# Tuning a nanobody against bovine spermadhesin-1

The target is spermadhesin-1 from Bos taurus: MDWLPRNTNCGGILKEESGVIATYYGPKTNCVWTIQMPPEYHVRVSIQYLQLNCNKESLEIIDGLPGSPVLGKICEGSLMDYRSSGSIMTVKYIREPEHPASFYEVLYFQDPQA

The starting binder is a 119-residue nanobody: EVQLVESGGGLVQPGGSLRLSCAASGFNMNFVFMSWVRQAPGKGLEWVATILQVVNKTDYVDSVKGRFTISRDNAKKSLYLQMNSLRAEDTAVYYCARTFYSLPLLVYRGQGTLVTVSS

Folding the sequences together gives this model.
Amino acid sequence: MDWLPRNTNCGGILKEESGVIATYYGPKTNCVWTIQMPPEYHVRVSIQYLQLNCNKESLEIIDGLPGSPVLGKICEGSLMDYRSSGSIMTVKYIREPEHPASFYEVLYFQDPQA
Amino acid sequence: EVQLVESGGGLVQPGGSLRLSCAASGFNMNFVFMSWVRQAPGKGLEWVATILQVVNKTDYVDSVKGRFTISRDNAKKSLYLQMNSLRAEDTAVYYCARTFYSLPLLVYRGQGTLVTVSS
Repeated sequence: MDWLPRNTNCGGILKEESGVIATYYGPKTNCVWTIQMPPEYHVRVSIQYLQLNCNKESLEIIDGLPGSPVLGKICEGSLMDYRSSGSIMTVKYIREPEHPASFYEVLYFQDPQA
Repeated sequence: EVQLVESGGGLVQPGGSLRLSCAASGFNMNFVFMSWVRQAPGKGLEWVATILQVVNKTDYVDSVKGRFTISRDNAKKSLYLQMNSLRAEDTAVYYCARTFYSLPLLVYRGQGTLVTVSS
């Protein structure tokens, strides 16, 4: 099943209308993906299930470019769903040095303006 | 609270049809992988079909392609499995489930509904 482009590098600019951000297993500890949709769309982020080590790792969902308001800072949960106010959303993964990256799977989609 | 409730199972002859339903509550099905999985007597779980509605994509295990159709109804917040040309080997408890994209692992499933295909 290859429905969605997979993004496994540490960060980058994502412009596909849908895709998945999956665990980066390399040495970097701070990864930032900026999802950019055409201006007439919102960005939707969906996380089915997440179980990071909450003392050592987190995901941030940011409404806009890096530095914009945070919609959520999460390390565990299920059925988490976020919608940007505009056409840009940022996902940031942070882990403590020396802690291995846990499994994560963050789906993103174009979401038409209402 | 998240709930998945399956219904529509029963006894049917080979070549017959059944439509299974799954009522979902507590989440938006559009942005979640929804699946049917089944467990035949004395066997492990087998993946049957998956839908991701937001991208309008479906996929099926080879043994049911052309016979089974997964669909959903936005208004009723329900997932369906239309099963046609049923065979004895389709006999199983069928579960509505949420699964990961990268791994065919169950995140959560309902209680199941029994389908028996027998003369």

The site combines the target's N-terminal loop, including Trp3 and Leu4, with strands that mix hydrophobic Leu79, Leu107 and Phe109 with polar Gln48 and Glu105. The nanobody's CDR2 loop covers Trp3 and Phe109, CDR1 lies across the strands, and CDR3 reaches from Leu79 to the N-terminal loop. Numbering is sequential along each chain, not an antibody scheme.

All structures and binding outcomes here are computed, not measured. Each round alters the best design so far, the incumbent.

## 1. Val32→Thr

In simulations of the complex, the Val32→Thr variant is predicted to bind about as favorably as the incumbent, so valine stays. Both side chains rest against target Gln48 from CDR1. Threonine is nearly valine's shape, and its hydroxyl brings no evident advantage.

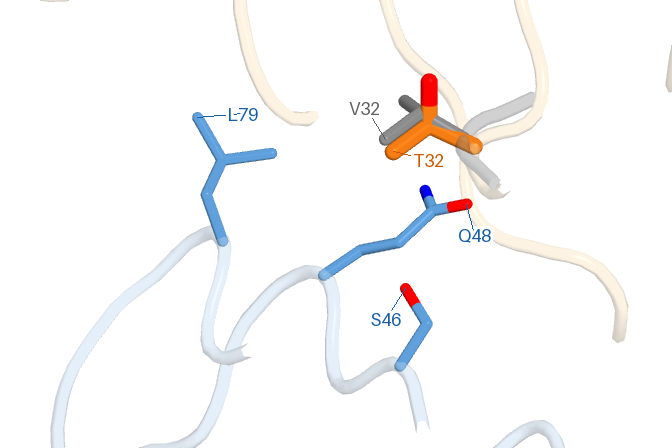
Val32→Thr, with the old side chain in gray, the new in orange, and target Ser46, Gln48 and Leu79 in blue. These views use one predicted model apiece and draw its polar contacts as dashes; the description keeps to bonds found in a majority of the models.

## 2. Leu52→Val

Leu52→Val: predicted binding deteriorates, and the change is dropped. This CDR2 leucine touches target Trp3, Leu4 and Phe109, whereas valine misses Leu4. Binder Phe33 also loses target Trp3. A short side chain that branches next to the backbone may fit this hydrophobic cluster poorly.

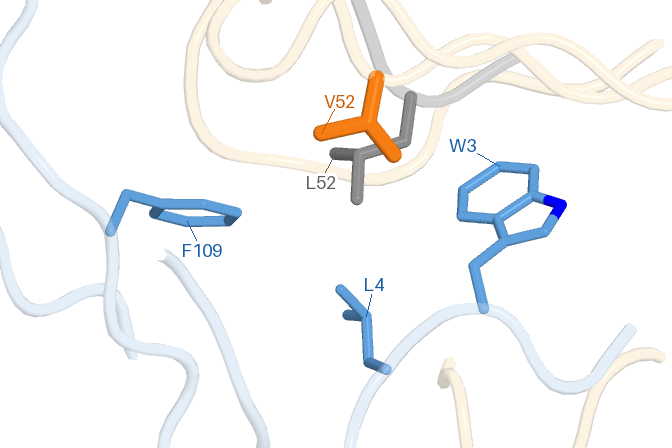
Leu52→Val beside target Trp3, Leu4 and Phe109.

## 3. Leu52→Met/Tyr101→Ala

With Leu52→Met/Tyr101→Ala, modelled binding comes out about equal, and neither change is kept. Methionine holds target Trp3 and Phe109 but not Leu4. In CDR3, alanine gives up tyrosine's hydrogen bonds to the target backbone at Trp3 and Leu4, plus its packing against Leu4 and Val20. Its own backbone still bonds to target Glu105.

Binder Phe33, Asp59 and Leu103 pick up target Met1, which may compensate, though the two changes cannot be judged separately.

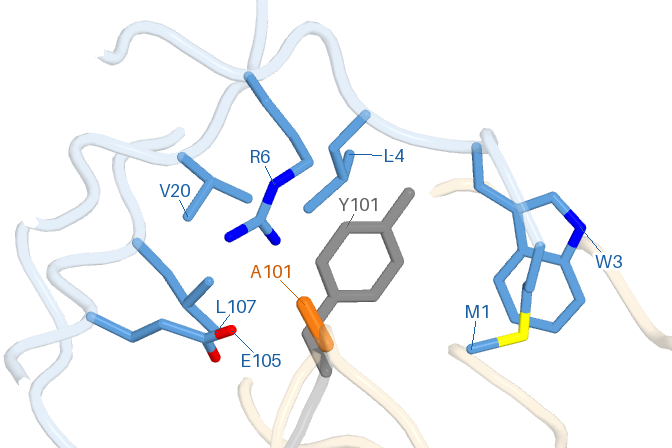
Tyr101→Ala among target residues including Trp3, Leu4, Val20 and Glu105.

## 4. Leu106→Phe

The Leu106→Phe form is predicted to grip the target about as tightly, so the incumbent stands. Neither side chain at this CDR3 position makes lasting contact with the target, which may be why the ring adds nothing.

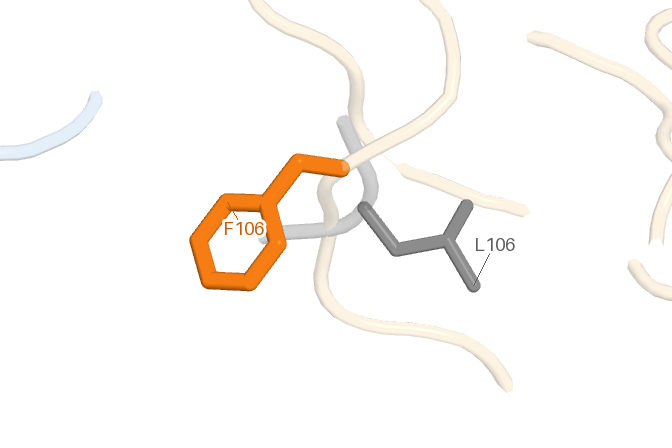
Leu106→Phe, with no target residue close enough to draw.

## 5. Arg98→Val

The modelled complex with the Arg98→Val variant binds far more tightly, making it the new incumbent. Both residues touch target Leu79 from the base of CDR3, but the surroundings shift. Binder Tyr108 now meets Leu79 and hydrogen-bonds to target Ser78, and the backbone of binder Phe33 bonds to target Gln48. Backbone bonds from binder Tyr101 and Ser102 to target Glu105 disappear.

A plausible reading is that a compact hydrophobic residue suits Leu79 better than a long, charged one and lets neighbors settle closer.

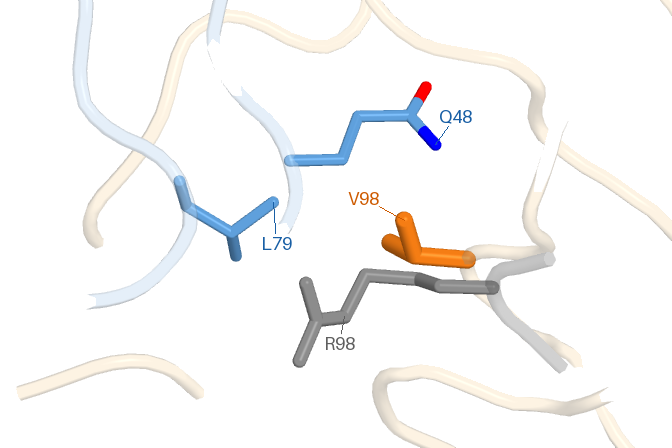
Arg98→Val beside target Gln48 and Leu79.

## 6. Phe33→Tyr

The prediction for Phe33→Tyr is a neutral change, and phenylalanine stays. The CDR1 ring keeps target Trp3 and Leu107 but trades Met1 and Leu4 for packing against Gln48. Binder Tyr101 loses its hydrogen bonds to the target's N-terminal backbone. The added hydroxyl seems to redistribute contacts without net benefit.

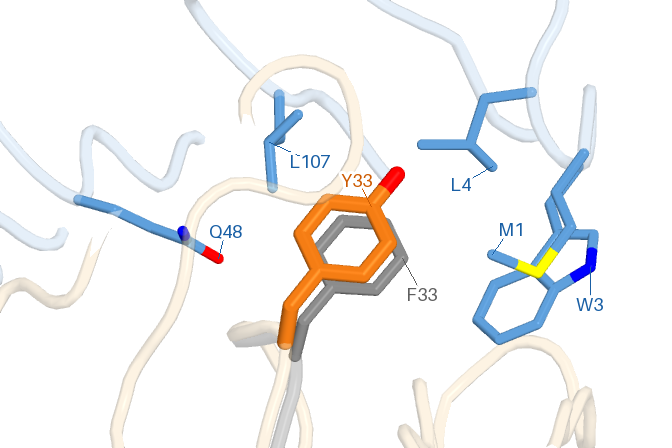
Phe33→Tyr with target Met1, Trp3, Leu4, Gln48 and Leu107.

## 7. Val32→Phe

In simulations, the Val32→Phe variant is computed to bind about as favorably as the incumbent, which stays in place. Valine reaches only target Gln48, while the larger ring also covers Ser46, Leu79 and Asp81. Losses elsewhere may offset that gain: binder Phe33 leaves target Leu4, and binder Leu103 leaves target Phe103.

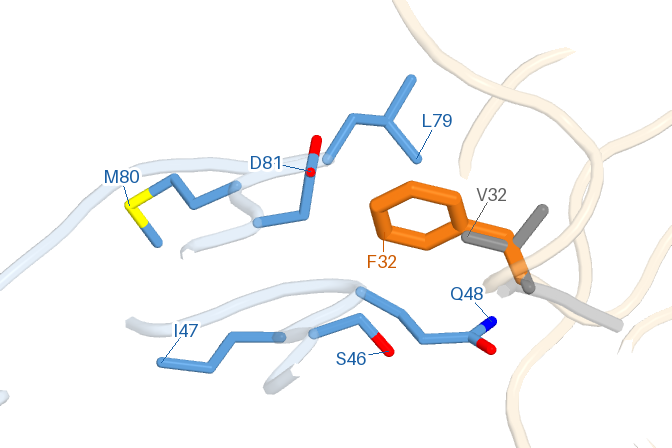
Val32→Phe near target residues including Ser46, Gln48, Leu79 and Asp81.

## 8. Val54→Ala/Val107→Gln

Val54→Ala/Val107→Gln: computed binding deteriorates, and both are discarded. Alanine in CDR2 still touches target Phe109. In CDR3, valine only grazes target Gln48 and Ser78, whereas glutamine hydrogen-bonds to the Gln48 backbone.

However, binder Val2 loses target Leu79, and binder Phe33 loses target Leu4 and Leu107. The new bond may not repay that hydrophobic packing, and either change could be responsible.

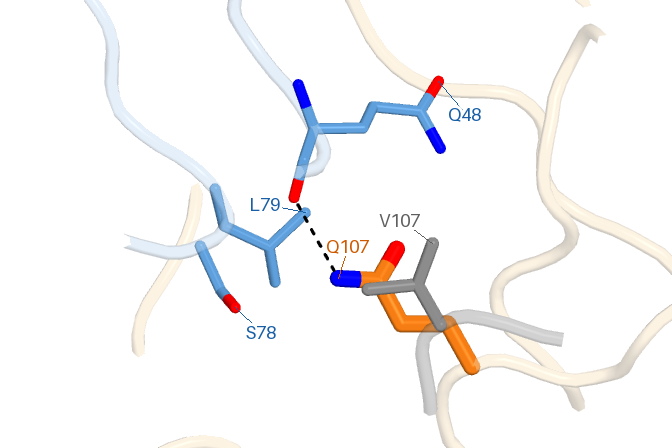
Val107→Gln beside target Gln48, Ser78 and Leu79.

## 9. Val32→Thr/Val107→Asp

With Val32→Thr/Val107→Asp, predicted binding comes out weaker, so the incumbent remains. Threonine keeps target Gln48 and adds Leu79, and aspartate meets target Tyr49, but binder Tyr108 loses its bond to target Ser78.

Placing a charge against an uncharged surface can cost it favorable contact with water. Suspicion therefore falls on aspartate, although threonine's neutral result in round 1 comes from an earlier incumbent.

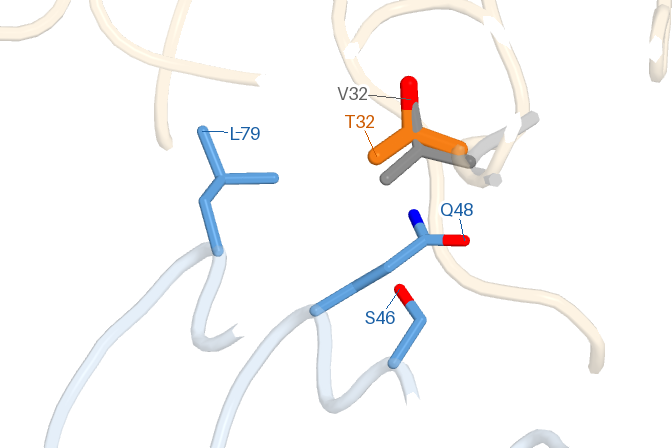
Val32→Thr with target Ser46, Gln48 and Leu79.

## 10. Leu52→Ile

The Leu52→Ile form is expected to grip the target less tightly and is set aside. Like valine, isoleucine keeps target Trp3 and Phe109 but misses Leu4. Methionine misses it too in the neutral pair of round 3, so that loss may not be the whole explanation. Valine and isoleucine both branch next to the backbone, suggesting that shape matters here.

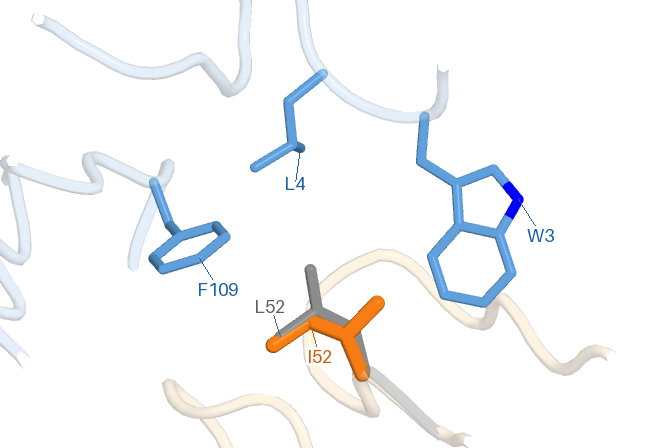
Leu52→Ile beside target Trp3, Leu4 and Phe109.

## 11. Ser102→Tyr

The computed complex with the Ser102→Tyr variant binds slightly more tightly, and the change carries forward. This CDR3 serine hydrogen-bonds to target Glu105. Tyrosine instead lies against target Asp2 and bonds to the Leu4 backbone.

Neighboring binder Tyr101 gains packing against target Trp3 but surrenders its own bonds to that loop's backbone, a trade that may explain the small margin.

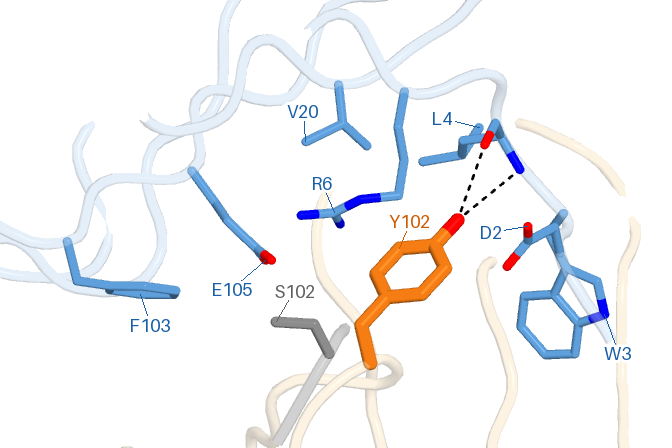
Ser102→Tyr among target residues including Asp2, Trp3, Leu4 and Glu105.

## 12. Val32→Phe/Leu106→Ile

The prediction for Val32→Phe/Leu106→Ile is an improvement, and both join the incumbent. Phenylalanine again extends from target Gln48 to Ser46, Leu79 and Asp81, while binder position 106 still has no lasting target contact. Binder Tyr102 and Tyr108 lose their hydrogen bonds to the target.

The broader packing is a tempting explanation, but Val32→Phe alone is neutral in round 7. Isoleucine or the presence of binder Tyr102 could make the difference, so neither change earns sole credit.

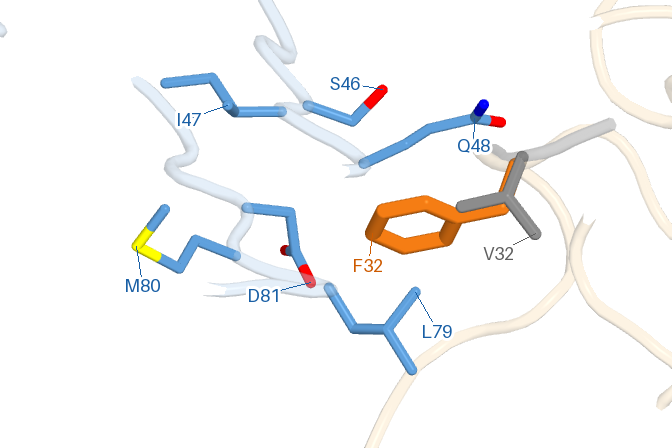
Val32→Phe with target Ser46, Ile47, Gln48, Leu79, Met80 and Asp81.

## 13. Phe100→Gly

The Phe100→Gly variant is predicted to bind less favorably than the incumbent and is dropped. The CDR3 ring rests against target Tyr49, whereas glycine merely brushes Gln48. Binder Val107 also loses target Gln48. Lost aromatic packing probably contributes, and glycine may loosen the loop as well.

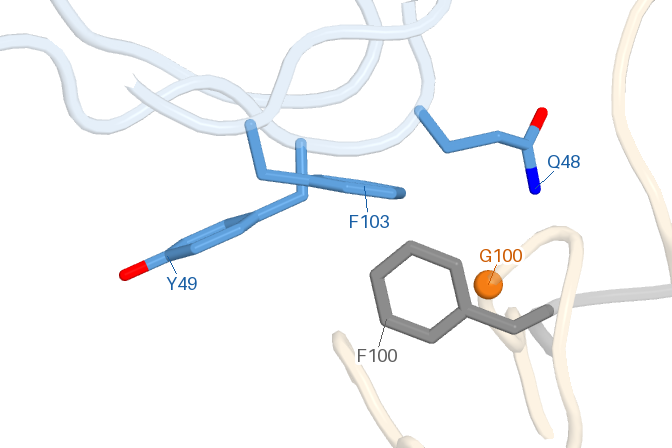
Phe100→Gly near target Gln48, Tyr49 and Phe103.

## 14. Ile51→Val

Ile51→Val: predicted binding holds steady, and isoleucine stays. This CDR2 residue only skims target Trp3, and valine makes no persistent contact, so trimming it apparently costs little.

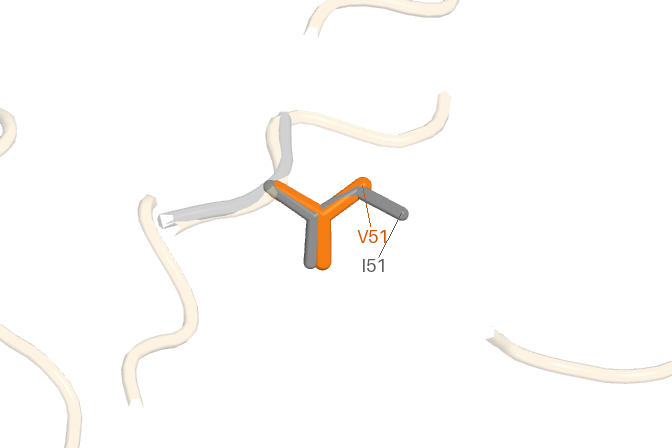
Ile51→Val, with no target residue close enough to draw.

## What this target wants

The best design is the one from round 12, carrying Val32→Phe/Arg98→Val/Ser102→Tyr/Leu106→Ile. It is predicted to bind far better than the start, with a confidently modelled interface.

Its sequence is: EVQLVESGGGLVQPGGSLRLSCAASGFNMNFFFMSWVRQAPGKGLEWVATILQVVNKTDYVDSVKGRFTISRDNAKKSLYLQMNSLRAEDTAVYYCAVTFYYLPLIVYRGQGTLVTVSS

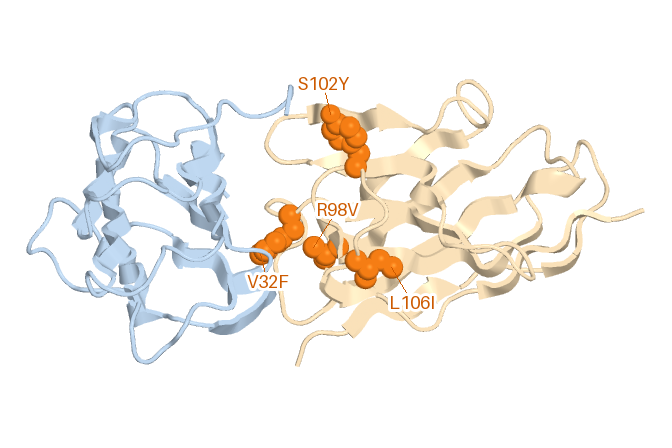
The final complex, with the target in pale blue, the binder in pale orange and side chains that differ from the start as orange spheres.

The predictions favor hydrophobic cover for target Leu79. The largest gain comes from compact, uncharged valine at binder position 98, which shares that patch with Val2, Phe27, Phe32 and Tyr108. Around target Trp3, Leu4 and Phe109, they favor leucine at binder position 52, supported by aromatic rings at 31 and 33.

Binder Phe100 supplies a ring for target Tyr49, and tyrosine at binder position 102 offers a slight edge at the target's N-terminal loop. Polar anchors come from the backbones of binder Phe33 and Thr99 to target Gln48, and from binder Tyr101 to target Arg6 and Glu105.

The predictions disfavor arginine at binder position 98, valine or isoleucine at 52, and glycine at 100. Glutamine and aspartate at 107 also look risky, though each appears only alongside another change.